# Substitutions in a minibinder for a Fic family protein

The starting design is a 65-residue minibinder with three helices, modelled against a Fic family protein from Tenacibaculum finnmarkense.

Target sequence: MSSVRNNLNINTSHENVKDIKAKGIGELVTNVQNNFKEELTKETIFKWHQQLLQHENLIEVGKWRTHQEPMQVISGAMGKTKIHFEAPASANVNDEMNHFINWFNTTSPKGEKPIKNAAIRAAIAHLYFESIHPFEDGNGRIGRAIAEKSLLQTLDSPF

Starting binder: MSYEELKEQVKEALKNAPPRPRKHRPALAEEVARSLGIEDPELKEEVIQAARIAVEILEEEEEEQ

Predicted complex (target, then binder):
Amino acid sequence: MSSVRNNLNINTSHENVKDIKAKGIGELVTNVQNNFKEELTKETIFKWHQQLLQHENLIEVGKWRTHQEPMQVISGAMGKTKIHFEAPASANVNDEMNHFINWFNTTSPKGEKPIKNAAIRAAIAHLYFESIHPFEDGNGRIGRAIAEKSLLQTLDSPF
Amino acid sequence: MSYEELKEQVKEALKNAPPRPRKHRPALAEEVARSLGIEDPELKEEVIQAARIAVEILEEEEEEQ
């Protein structure tokens, strides 16, 4: 949770509010909370990325990755990195993200095949987005924003 | 919700998601729960469990292929 969210709610350390990265995270969280009822679109995801990384000069911001080298999705404890899989080639990212966005909106409360369990939808949305890994940097934070949007949409829906 | 009920619902939800290559993402499941600011501990636990189950199902499907 970002430190801007000191206003936040008490689920993280909140002390780094003047950090430029903290400011970008706070704007993202606020945007999601204020606009979660809107459909997910490519344009929304690009705007989130721009807000989050607006001070970066060395990578593409606000658009999908384009580099030719394989991108590996990894995890691991400190000092012991494990490679899970290789993300889709950059040439395929746009199509993969179009399929994801369609799935996301189809499974929303307003969609044709809603997933009524908010936890399940959020978990799958996050895993799906991270498996595509569409950006050069910031995928973790954007993936969390997508999962939060999915939770808020479903939890706010009358049944 | 029981574990078995949750597992069945995750299986159903995954039928409509395109398959993706994945291996060994238990830490990622926990990261989702921590990053979402979920204050309700029951909901937080359900998100974690759903993510773990989804990873297990996807990995089983990859091994069968």

Binder helices 1 and 3 meet at the target's I120, amid a largely hydrophobic helical surface. The loop after helix 1 crosses target Y128, while helix 2 reaches target H126 and the strand residue H84.

All structures and binding effects here are computed predictions, not experimental results. Each variant is built on, and compared with, the best design so far, called the incumbent.

## E39Q/A50W

E39Q/A50W is predicted to be severely damaging, and the model cannot place the binder reliably. The binder's E39 has no lasting target contact, but its A50, in helix 3, rests against target I120. Tryptophan is probably too bulky for that spot.

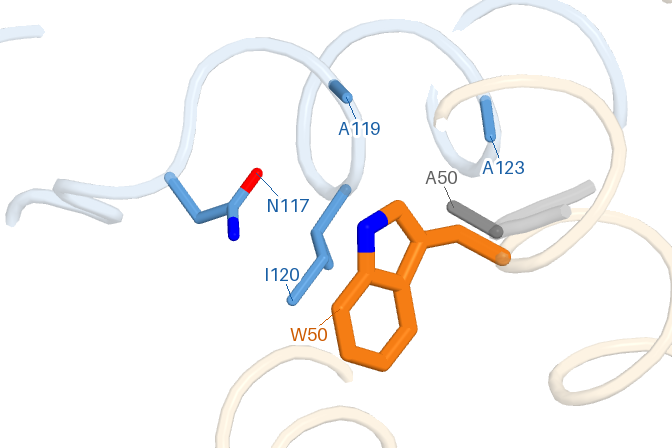
A50W near target N117, A119, I120 and A123, with the old side chain gray, the new one orange and target residues blue. Throughout, dashed lines are the polar contacts of just the one model drawn; only those that persist from model to model count as bonds in the text.

## N16H/E39N

N16H/E39N is predicted to be tolerated, without gain, so the starting design stays. In helix 1, histidine grazes target W103 and K113 just as asparagine does. Loop position 39 remains uninvolved, so losing its charge seems to matter little.

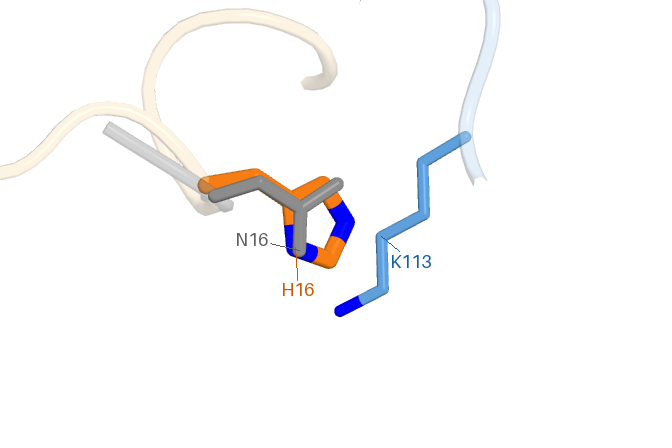
N16H beside target K113.

## Q9L/L28I

Q9L/L28I is a better predicted binder and becomes the incumbent. Position 9 keeps its contact with target I120, now through a hydrophobic side chain that should suit it. In helix 2, isoleucine 28 reaches target H84 and F85, where leucine had no steady partner. Binder L36 also gains target H126. Either substitution could be responsible.

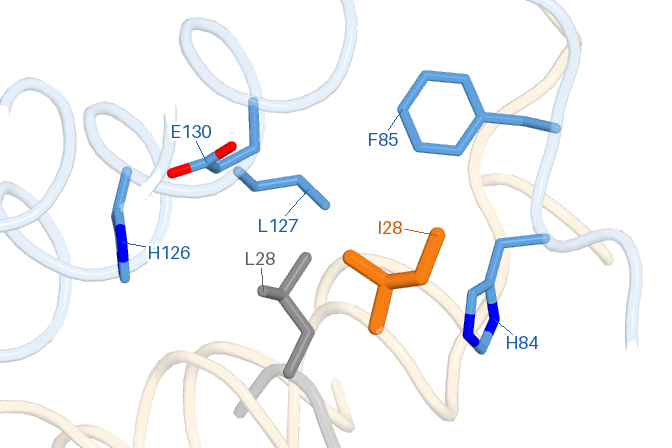
L28I among target H84, F85, H126, L127 and E130.

## R25M/A27I

With R25M/A27I, the modelled interaction gets weaker. Position 25 in helix 2 trades target H84 for L127 and S131, while isoleucine 27 finds no stable contact. The cost may lie elsewhere: binder P18 loses its backbone hydrogen bond to target Y128, binder R20 leaves that ring, and binder L43 leaves target A119.

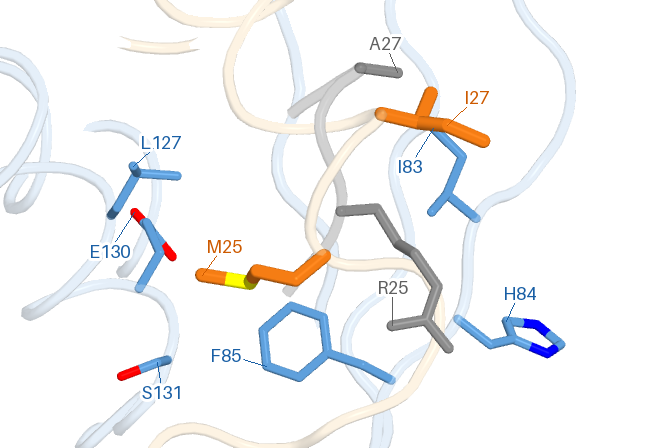
R25M and A27I with target I83, H84, F85, L127, E130 and S131.

## A27I/S35N

A27I/S35N is expected to hurt. Both sites are in helix 2, where isoleucine 27 now just brushes target H84, and asparagine 35 skims target R144 as serine does. These small differences do not explain the decline.

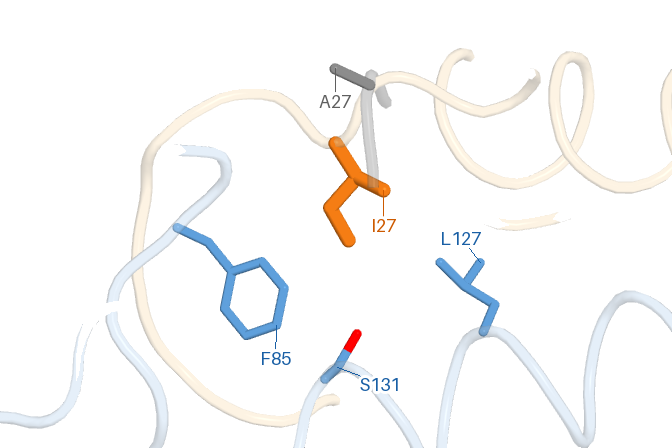
A27I near target F85, L127 and S131, with the old binder overlaid on the new pose.

## L6F/V47T

L6F/V47T is less likely to bind, by the model. Phenylalanine 6 retains leucine's contact with target I120. In helix 3, valine 47 touches target A119 and A123, but threonine keeps only A123; its hydroxyl may suit this nonpolar patch poorly. Binder P18's hydrogen bond to target Y128 also disappears.

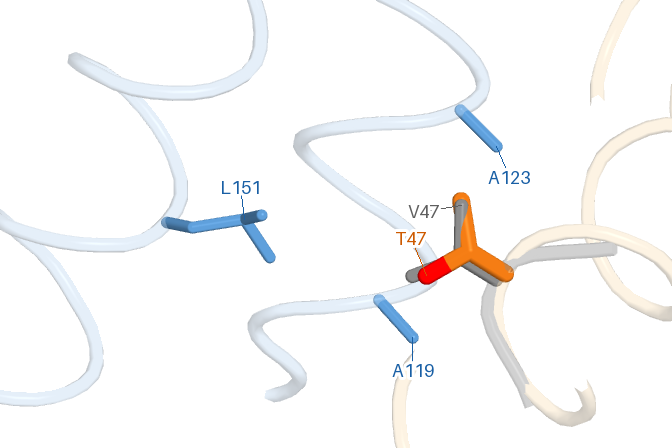
V47T facing target A119, A123 and L151.

## R25M/E31I

R25M/E31I is a poorer predicted binder. Methionine 25 gives up target H84 and only grazes L127. Isoleucine 31 meets H84 where glutamate had no steady contact, and other helix 2 residues gain target H84 or L127. However, binder A17 and R20 leave target Y128 and binder L36 leaves target R144, which may outweigh those additions.

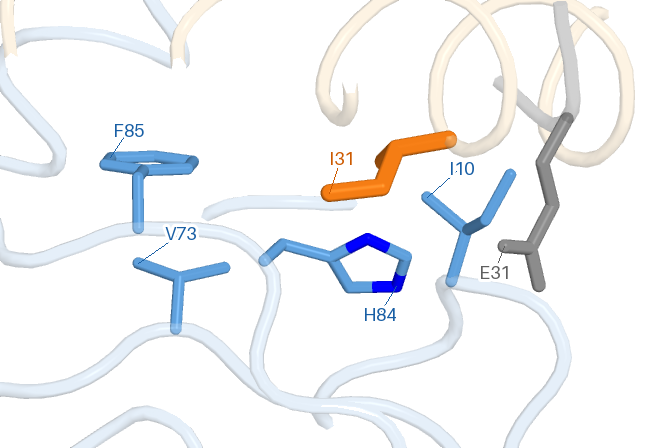
E31I with target I10, V73, H84 and F85.

## P21L/V47A

P21L/V47A is predicted to be damaging, and the binder adopts a different pose. Loop proline 21 sits against target P88 and S131, whereas leucine lands on Y128. Alanine 47 loses valine's hold on target A119 and A123. A looser loop, an underfilled patch or both could explain the result.

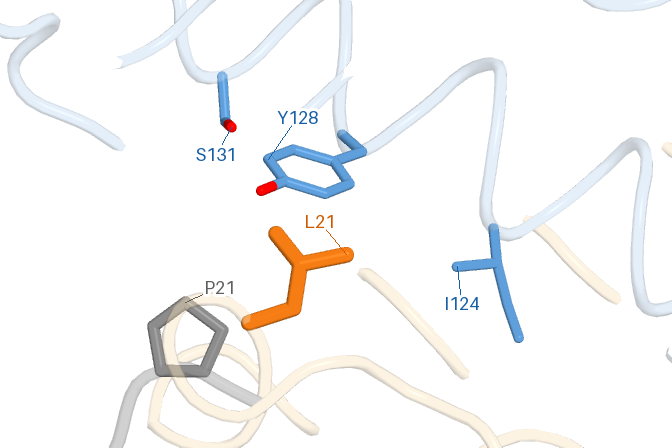
P21L near target I124, Y128 and S131, with the old binder overlaid on the new pose.

## A13E/L43E

A13E/L43E is expected to hurt badly, leaving no dependable pose. In the incumbent, A13 in helix 1 touches target I115, and L43 in helix 3 touches target A119 and L151. Glutamates would push charge against these nonpolar groups, a likely penalty at either site.

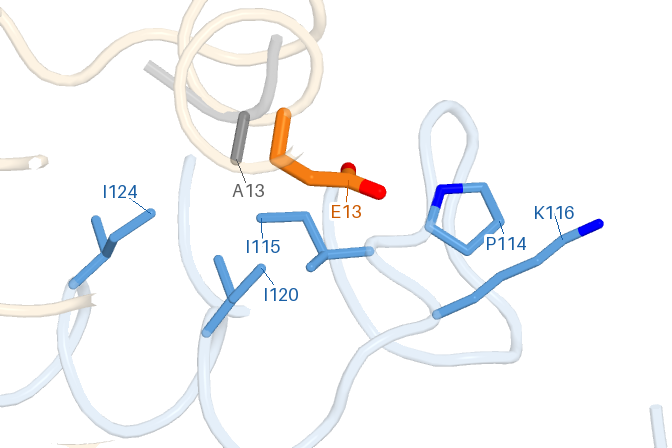
A13E near target P114, I115, K116, I120 and I124.

## A13P/R25P

A13P/R25P is far less likely to bind, by the model, which settles on no clear arrangement. The original residues contact target I115 and H84, respectively. Both lie in binder helices, which proline may distort because it cannot donate a backbone hydrogen bond.

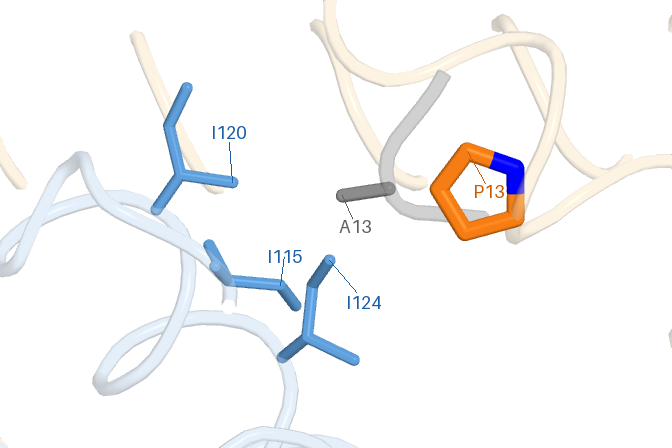
A13P near target I115, I120 and I124, with the variant overlaid on the incumbent's pose.

## P21S/A50G

The modelled interaction gets much weaker with P21S/A50G, and the binder's placement becomes uncertain. Serine replaces the ring lying against target P88 and S131, and glycine removes the methyl group against target I120. Both also free up the backbone, plausibly making the bound shape harder to hold.

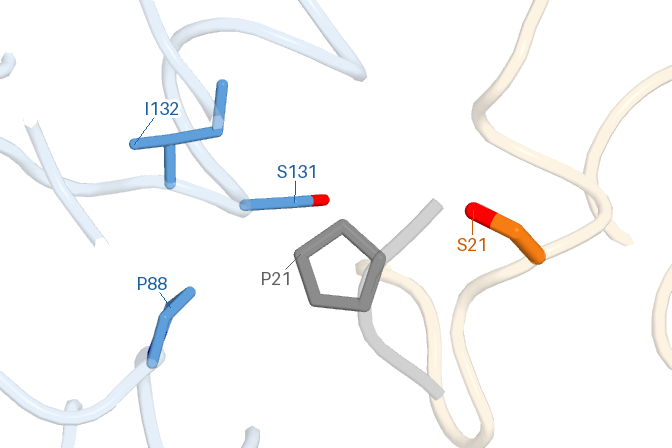
P21S near target P88, S131 and I132, with the variant overlaid on the incumbent's pose.

## P18A/H24E

P18A/H24E is a much poorer predicted binder, with no trustworthy pose. Loop residue P18 nestles against target H99, W103 and Y128, and its backbone hydrogen-bonds to Y128. Binder H24 only skims target F85, L127 and S131. Losing proline's fit among aromatic rings could be costly, as could the new charge at 24.

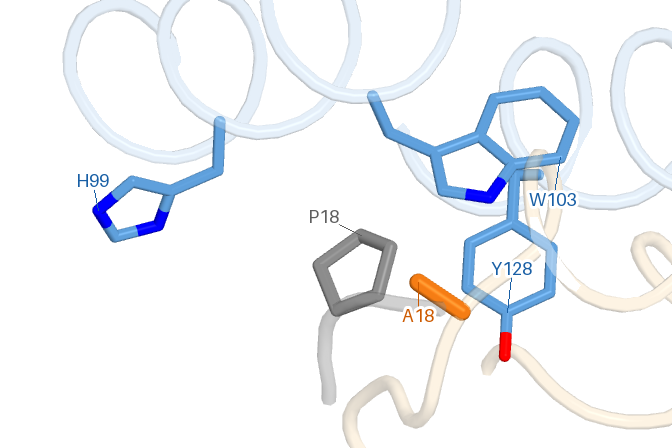
P18A near target H99, W103 and Y128, with the variant overlaid on the incumbent's pose.

## K23M/L36F

K23M/L36F is expected to hurt. In the binder's loops, lysine 23 lies against target E86, whereas neutral methionine only brushes S131. Leucine 36 touches target H126, R144 and A147; phenylalanine instead meets the target's L28, V29, R144, A145 and E148. The pose shifts, and contacts with target Y128 and A119 are lost, so the ring's new partners may come at the expense of the wider fit.

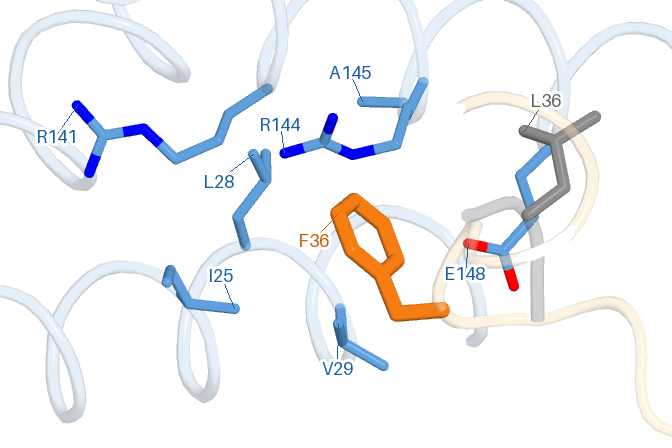
L36F among target I25, L28, V29, R141, R144, A145 and E148, with the old binder overlaid on the new pose.

## R25M/E31L

R25M/E31L is predicted to be advantageous and becomes the incumbent. Methionine 25 has no lasting target contact, but the previously idle position 31 now meets target F85 and E130. The pose shifts: binder R22 reaches target P88, forms a salt bridge with E96 and hydrogen-bonds to the backbone of S131. Binder P18 loses its hydrogen bond to target Y128, R20 leaves that ring, and L36 stops resting on target R144.

This variant differs from R25M/E31I only at position 31, so the model prefers leucine to isoleucine here, perhaps because its shape fits better against F85.

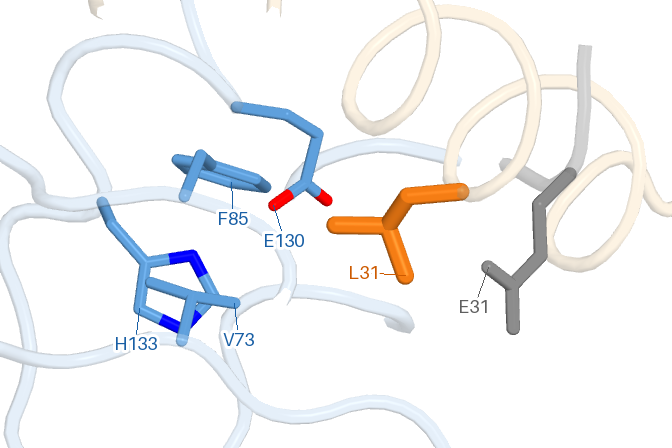
E31L near target V73, F85, E130 and H133, with the old binder overlaid on the new pose.

## S35N/Q49R

S35N/Q49R leaves predicted binding about the same, and the incumbent stays. Serine 35 has a backbone hydrogen bond with target R144, whereas asparagine rests on G140. Position 49 in helix 3 stays unengaged. Binder A17 and A27 gain target W103 and F85, respectively, while binder L36 loses target H126, apparently an even trade.

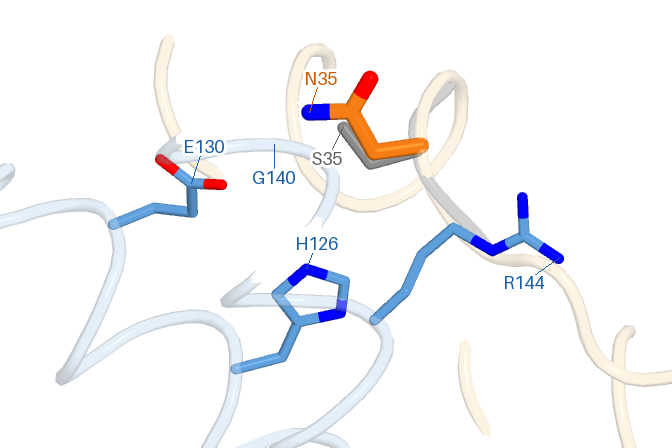
S35N with target H126, E130, G140 and R144.

## L36F/A50V

With L36F/A50V, the modelled interaction gets weaker. Phenylalanine 36 keeps target H126 and adds A147, while valine 50 keeps target I120 and adds A123. The binder's first loop also gains target W103, L127 and E96. These contacts do not explain the decline, though the larger side chains may crowd the interface.

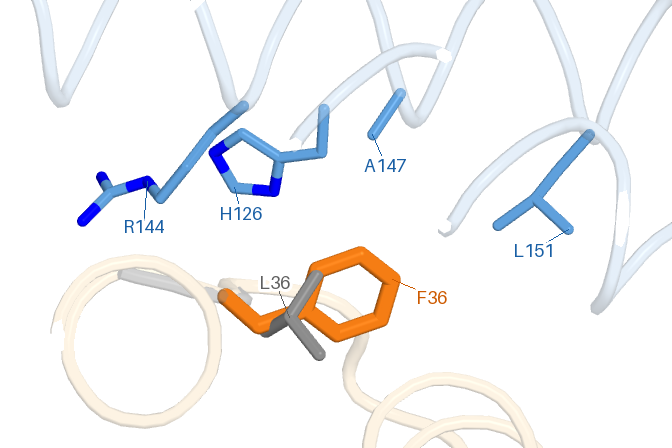
L36F among target H126, R144, A147 and L151.

## The resulting design

The best design carries Q9L/R25M/L28I/E31L. It is a far better predicted binder than the start, with a confidently modelled interface.

Final binder: MSYEELKELVKEALKNAPPRPRKHMPAIAELVARSLGIEDPELKEEVIQAARIAVEILEEEEEEQ

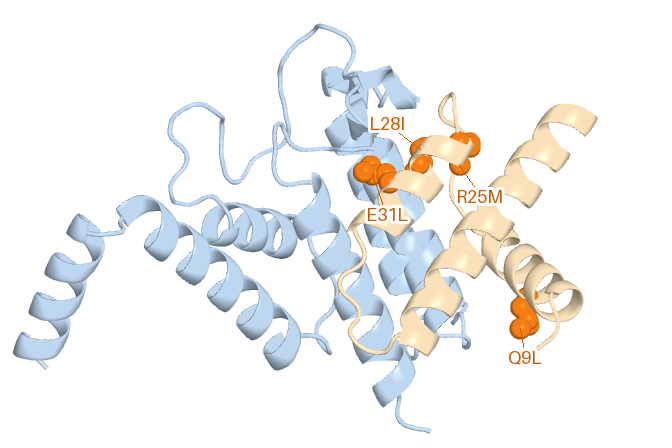
The final complex, with the target pale blue, the binder pale orange and side chains that differ from the start as orange spheres.

## What this target wants

The predictions favor aliphatic side chains along the target's hydrophobic helical surface. Binder L6, L9, V10 and A50 surround target I120, with A13 on target I115 and L14 on target I124. Binder V47 covers target A119, A122 and A123, while I38 and L43 meet target L151.

In helix 2, the model favors I28 and L31 against target F85 and E130, with V32 on target H126 and L127. In the first loop, it favors prolines at 18, against target Y128, and at 21. Binder R22 supplies a positive charge for target E96.

Because substitutions came in pairs, individual blame is uncertain. Still, the predictions argue against charge at binder positions 13 and 43, proline within helices, smaller or more polar residues at 47, isoleucine at 27 or 31, phenylalanine at 36, and anything larger or smaller than alanine at 50.